# A nanobody interface with a Gammaproteobacteria acyltransferase

The starting design was a nanobody modelled against an acyltransferase from a Gammaproteobacteria bacterium, with CDR1 and CDR2 lying across a helix and a neighbouring loop of the target. All structures and binding outcomes described here were computed rather than measured.

Target sequence: MLGVTGESMHVETRQSNQDAILKLLSAAQNQVAIISRHLDPTIFNNAKFIDHASEFIRRTKASNIRILVHDTDLIVKNNHRILTLSQRVSSKIQIRTICNDYTQFNQSYLIADSTGYIHNLKSDLYDAEVNFNDPDKSKEMMETFKNIWELSQQEAEVRRLCI

Starting nanobody: QVQLVESGGGLVQAGGSLRLSCAASGIKVHVNITAWYRQDPGKQRALVARIMPFSLTSYDDSVKGRFTISRDNAKNTVHLQMNSLKPEDTAVYYCNAHEGRSRTDYWGQGTQVTVSS

This is the structural model for those sequences.
């Protein structure tokens, strides 16, 4: 490790959250992981985000976006553009409902590679911690995401995990 | 094999503090749910504090503001800082880890906490 970690920043508006998310997407090379309650449409269901996501998934052969959400019904009812995009490029953009073990999870994350992240402590607020260069924490967060990702697929397929 | 080893219990005066530690092996504390439970004689174990992935914590109402659960991912340990202790906090405290992949709960052998008035 180079021993250099970027400075953590606080953001607190819709616009500053979106700006940070777009910057993280622009810097990402291979993996973007998202945890959200329902993919806030003002941030994620607009042309700017969709264009950046489309550009990202073409950036490398390995580029992919994995999304864990609590409420898929709202995404479907609102015709969320990320759902349409994921259906066209299903190997590159995947969405899963978070498994029941974590339904009390009231935080949101976007994690870019093992590089940076945005972390909202409460899903109903735009208060977030952003760090564009924290490799150790981002790697740890990505490892944690992958564990929940696998649990969430297993639950959807077997149903027994929900009981 | 998964092993959880508690330490830090003992006898303390009311108003005092104790720090419980749980050293884990065979299971990663940062990707699984870990918790502290207490058991009173003749009763079932009751949840005291839980720490989940991404450091999401929750507490029983009786200990909020007095107890803090935390973990040290590098040392693979979970801690319970117990402040402003009361005689009713007297119990055996158990470390628990729930491994999501296997849906298995692992338990330590417990550590006694005794708070004298």
């Amino acid at each position: 490790m180079l021993g250099v970690t970027g400075e953590s920043m606080h953001v607190e508006t819709r616009q500053s959250n979106q700006d940070a998310i777009l910057k993280l997407l622009s810097a990402a090379q291979n993996q973007v992981a998202i945890i959200s309650r329902h993919l806030d449409p003002t941030i994620f269901n607009n042309a700017k985000f969709i264009d950046h996501a489309s550009e990202f998934i073409r950036r490398t052969k390995a580029s992919n976006i994995r999304i864990l959400v609590h409420d898929t019904d709202l995404i479907v009812k609102n015709n969320h553009r990320i759902l349409t995009l994921s259906q066209r490029v299903s190997s590159k953009i995947q969405i899963r409902t978070i498994c029941n073990d974590y339904t009390q999870f009231n935080q949101s994350y976007l994690i870019a590679d093992s590089t940076g992240y945005i972390h909202n402590l409460k899903s109903d607020l735009y208060d977030a911690e952003v760090n564009f260069n924290d490799p150790d924490k981002s790697k740890e967060m990505m490892e944690t995401f992958k564990n929940i990702w696998e649990l969430s697929q297993q639950e959807a397929e077997v149903r027994r995990l929900c009981i | 094999q998964v092993q959880l080893v508690e330490s830090g219990g003992g006898l303390v005066q009311a108003g005092g503090s104790l720090r419980l530690s749980c050293a884990a092996s065979g299971i990663k504390v940062h990707v699984n749910i870990t918790a502290w439970y207490r058991q009173d004689p003749g009763k079932q174990r009751a949840l005291v504090a839980r720490i989940m992935p991404f450091s999401l914590t929750s507490y029983d109402d009786s200990v909020k503001g007095r107890f803090t659960i935390s973990r040290d991912n590098a040392k693979n340990t979970v801690h319970l800082q117990m402040n402003s202790l009361k005689p009713e906090d007297t119990a055996v405290y158990y470390c628990n880890a729930h491994e999501g992949r296997s849906r298995t709960d692992y338990w330590g052998q417990g550590t006694q906490v005794t708070v004298s008035s």

Residues are numbered sequentially along each chain, not by an antibody scheme. In CDR2, F54 sat among target I35, F105, Y109, M141, T144, F145 and I148. Around it, binder M52 lay against target Q104, P53 against Y102 and T144, and L56 against F105. In CDR1, H30 hydrogen-bonded to target E143, while V31 and I33 touched target N147 and Y102, respectively. Framework N73 hydrogen-bonded to target E140.

## The CDRs along the target's helix and loop

The first step paired V31Q in CDR1 with M52Q in CDR2, and the variant was predicted to bind worse than the start, which remained the current lead. Nonpolar side chains resting on target N147 and Q104 had become polar amides, and the nanobody could no longer be placed reliably. Lost hydrophobic packing is a plausible cause, but neither swap was tested alone.

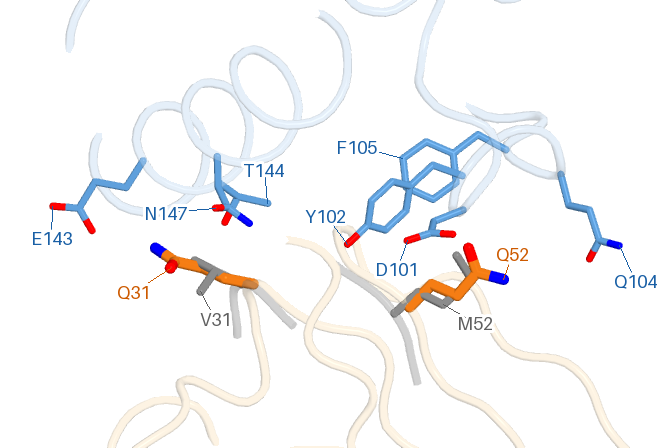
V31Q and M52Q near target Y102, Q104 and N147, with old side chains in gray, new ones in orange and target residues in blue. The close-ups each come from a single predicted structure, whose polar contacts are dashed; the discussion ignores those that don't recur across predictions.

R103A, in CDR3, also underperformed in silico and was dropped. The arginine had only grazed target D101, yet the alanine variant had no dependable binding pose. So faint a contact does not explain the result.

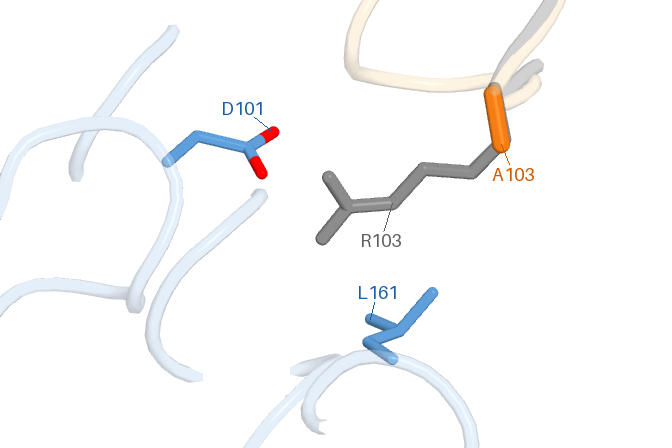
R103A near target D101 and L161, with the variant laid onto the earlier design's pose.

M52L in CDR2 and R101Q in CDR3 were together predicted to bind far better, and both were carried forward. The nanobody shifted on the target. Binder L52 lay against target D101 and Y102, where methionine had met Q104. Binder R101 had merely brushed target L151 and Q154, whereas the glutamine rested on K146 and made a backbone hydrogen bond to N147.

CDR1 also rearranged its contacts: H30 gained a hydrogen bond to target E140, N32 gained one to N147, and V31 moved its packing from N147 to T144. Binder P53 stopped packing against target Y102, and F54 left M141. The gain may reflect the new seating as a whole and cannot be assigned to either swap.

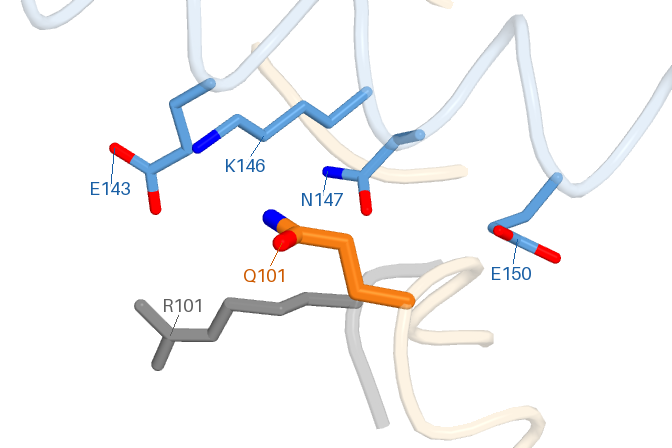
R101Q near target E143, K146, N147 and E150, with the old binder laid onto the new pose.

The next step, Q101M, left predicted binding about the same, so glutamine stayed. Methionine kept both the contact with target K146 and the backbone hydrogen bond to N147. This suggests that the glutamine's amide mattered little and that another flexible, uncharged side chain could serve.

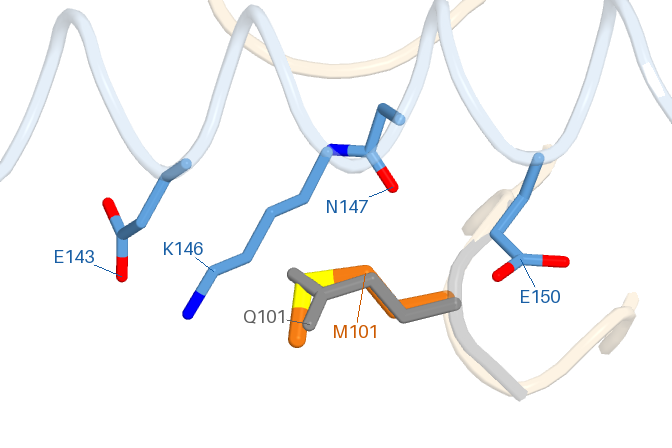
Q101M beside target E143, K146, N147 and E150.

## CDR2 around target Y102

With P53L, the nanobody underperformed the current lead in silico. Leucine preserved the proline's backbone hydrogen bond to target Y102 and its contacts with T144 and I148, and it added packing on Y102. However, binder V31 lost touch with target T144. Proline, which was retained, restricts the backbone and may have held the loop in a favorable shape.

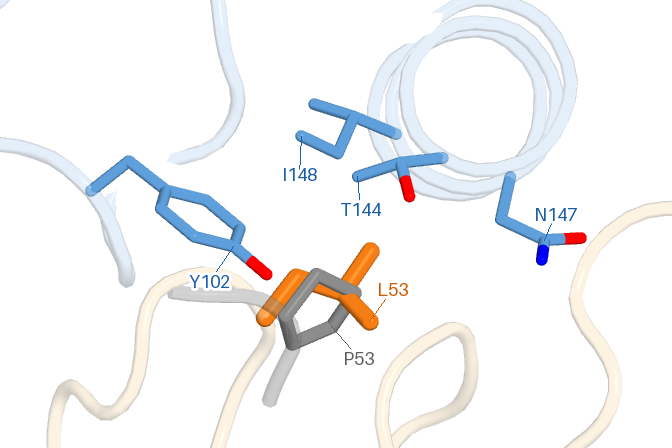
P53L among target Y102, T144, N147 and I148.

Combining P53E with L56I gave a variant predicted to bind worse, and neither swap was kept. The glutamate hydrogen-bonded to target Y102 and lay against it and T144, but no longer reached I148. Binder I56 kept the contact with target Y102 and added Q104. Replacing proline with a charge beside a partly nonpolar surface may have been costly, although the isoleucine could also have contributed.

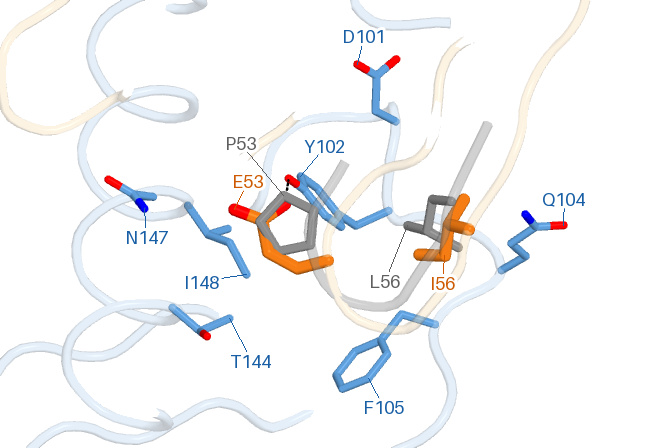
P53E and L56I near target Y102, Q104, T144 and I148.

L52K was predicted to bind far worse, and the current lead stood. Leucine had rested on target D101 and Y102, whereas lysine yielded no trustworthy model of the complex. Although a nearby aspartate might seem to invite a positive charge, the position appeared to favor nonpolar packing, perhaps because partly burying lysine strips water from its charged tip.

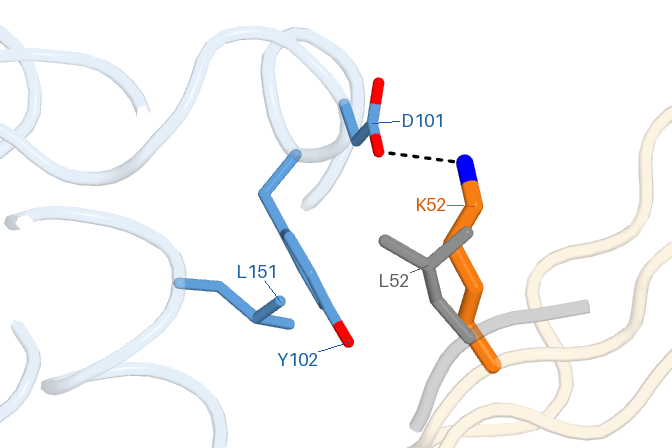
L52K near target D101, Y102 and L151.

## Facing target L151 and D101

In CDR1, I33L outperformed the current lead in silico and was adopted. Both isomers touched target L151, and the only contact change was that binder P53 no longer met target T144. Moving the side chain's branch away from the backbone may have eased the fit, but the contacts do not account for the gain.

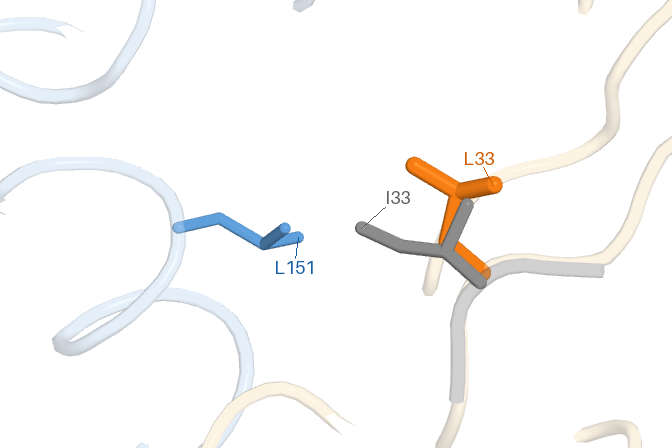
I33L beside target L151.

The CDR2 swap R50N underperformed by a wide margin in silico and was discarded. Arginine had formed a salt bridge with target D101, while the shorter, neutral asparagine made no lasting contact with the target. That charge pair was therefore probably an important anchor on the target's loop.

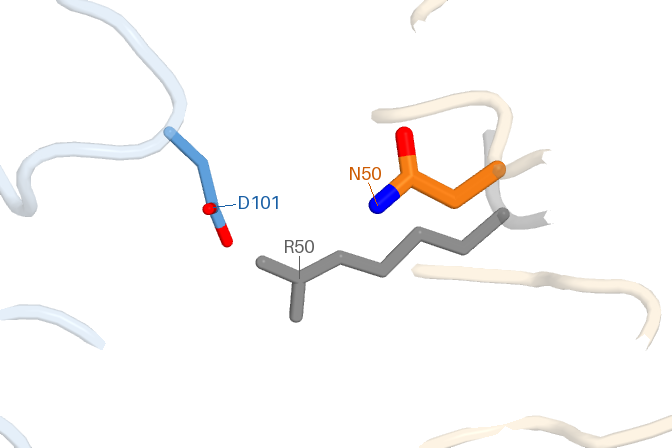
R50N near target D101.

Further along CDR2, L56P was predicted to bind better and became part of the current lead. Proline lay against target Y102 and F105, as leucine had, and binder S58 gained a hydrogen bond to target D101. Since the packing partners were unchanged, the benefit may have come from a stiffer loop that positioned its neighbours more favorably.

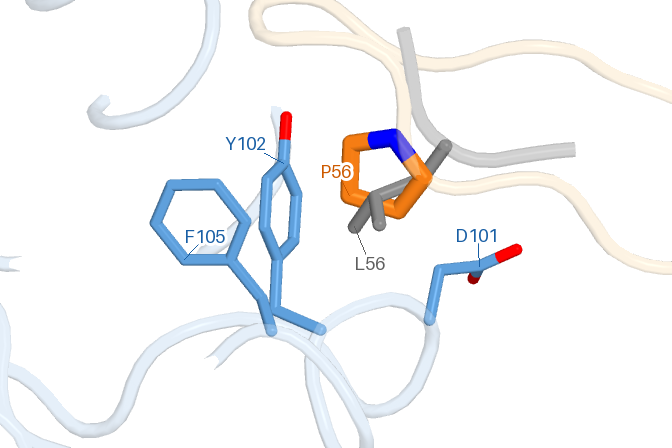
L56P near target D101, Y102 and F105.

The adjacent swap T57I made no appreciable difference in silico and was not retained. Neither side chain engaged the target consistently. Elsewhere, binder F54 regained its contact with target M141 and S58 lost its hydrogen bond to D101, changes that were either minor or offset each other.

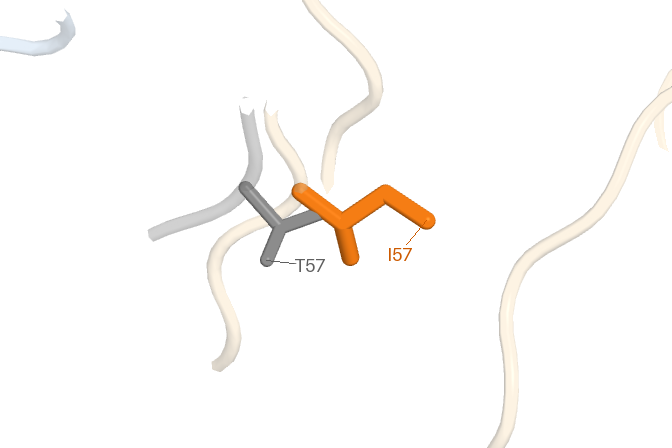
T57I, with no target residue close enough to be drawn.

## CDR3 around target Q154

R103Y was predicted to bind far worse, so arginine remained. In the current lead, it lay along target Q154 and formed a salt bridge with E157. Tyrosine kept the Q154 contact but could not supply the charge. Binder S58 also lost its bond to target D101, and a new salt bridge from binder K28 to target E140 evidently did not compensate. The missing charge pair with E157 is the likeliest cause.

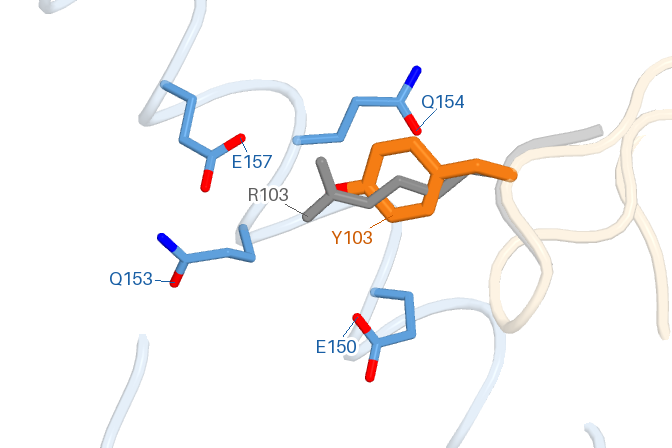
R103Y near target E150, Q153, Q154 and E157.

H98Y and G100P, introduced together, performed on a par with the current lead in silico and were not carried forward. Tyrosine kept the histidine's hydrogen bond to target Q154. Glycine had made backbone hydrogen bonds to target N147 and Q154; proline kept the latter and nestled against N147, E150 and L151. Binder Q101 exchanged its backbone bond to target N147 for another hydrogen bond to that residue and left K146, while binder S58 lost its bond to target D101. The added packing may have been balanced by these losses.

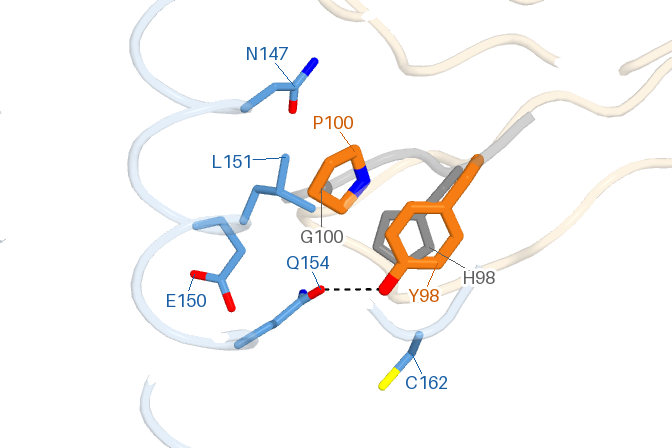
H98Y and G100P near target N147, E150, L151 and Q154.

## The hydrophobic patch and the adjoining helix

In CDR2, F54L outperformed the current lead in silico and was kept. Leucine retained the phenylalanine's contacts with target F105, Y109, T144 and I148 but did not reach I35, and binder P56 lost contact with target F105. The improvement thus came without new partners. A smaller aliphatic side chain may have fitted this largely nonpolar patch with less strain than the aromatic ring.

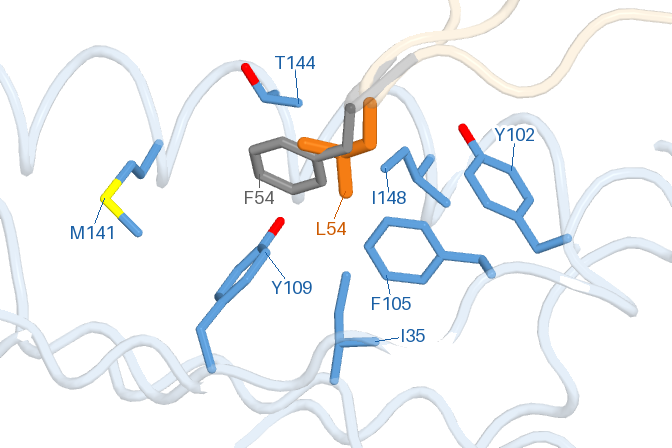
F54L among target I35, F105, Y109, T144 and I148.

On its own, the CDR3 swap H98Y was predicted to bind worse, and histidine stayed. The hydrogen bond to target Q154 gave way to packing against L151. Binder Q101 also stopped packing on target N147, and R103 lost its salt bridge with E157. The larger ring may have disturbed CDR3. Any such effect depended on context, since tyrosine had kept the Q154 bond in the earlier variant carrying binder P100 and F54.

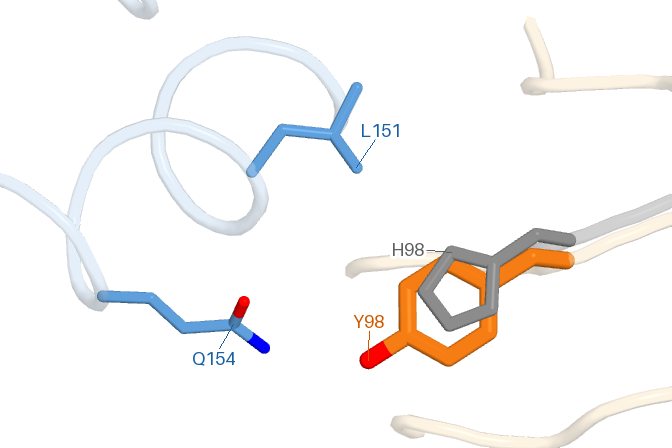
H98Y beside target L151 and Q154.

Pairing H98Y with L33V in CDR1 likewise underperformed in silico, leaving the current lead unchanged. Valine touched target L151, as leucine had. Tyrosine again traded the bond to target Q154 for contact with L151, and the bridge from binder R103 to target E157 again disappeared. Shortening the side chain at position 33 therefore did not restore the polar contacts.

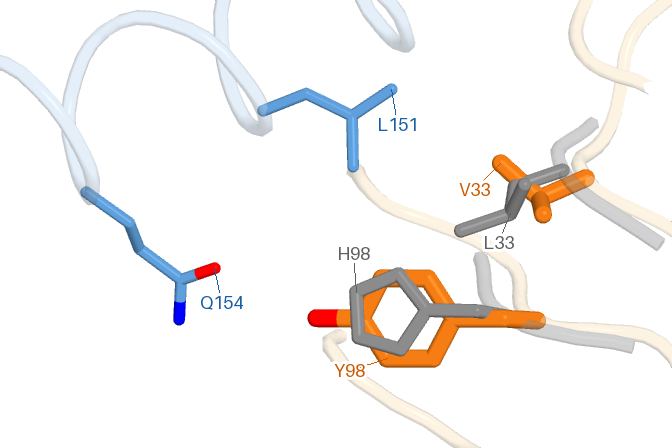
H98Y and L33V beside target L151 and Q154.

## The interface as a whole

The best design came from the F54L step and carried I33L, M52L, F54L, L56P and R101Q. It was predicted to bind far better than the start, and its interface was modelled with confidence.

Final nanobody: QVQLVESGGGLVQAGGSLRLSCAASGIKVHVNLTAWYRQDPGKQRALVARILPLSPTSYDDSVKGRFTISRDNAKNTVHLQMNSLKPEDTAVYYCNAHEGQSRTDYWGQGTQVTVSS

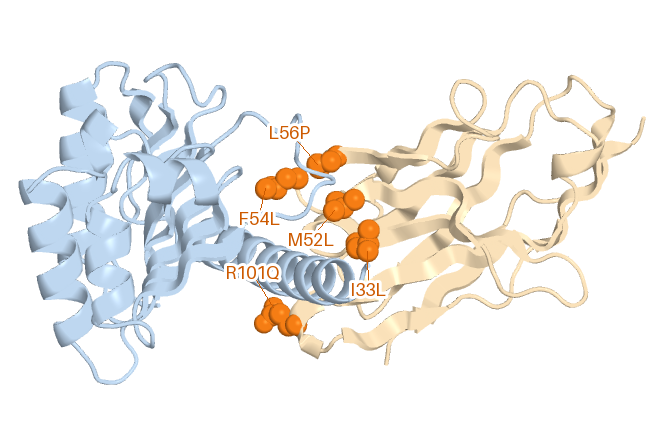
The whole final complex, with the target in pale blue, the binder in pale orange and side chains that differ from the start as orange spheres.

For this target, the predictions favor a binder with a compact nonpolar core and salt bridges on both the loop and the helical face. Arginines at binder positions 50 and 103 supply the bridges, to target D101 and E157. Leucine suits position 52 against target D101 and Y102, position 54 among F105, Y109, T144 and I148, and position 33 against L151. Prolines are favored at binder positions 53 and 56, possibly because they shape CDR2.

Along the helix, the preferred models rely on polar partners: binder K28 for target E143, H30 for E140, N32 for N147 and H98 for Q154. Target N147 also takes backbone hydrogen bonds from binder positions 31, 100 and 101, the last of which accepts glutamine or methionine.

The predictions disfavor removing either arginine, placing lysine at 52, replacing the proline at 53, or introducing tyrosine at 98 on its own. They also caution against seeking extra contacts for their own sake, since some improvements in predicted binding came as contacts were lost.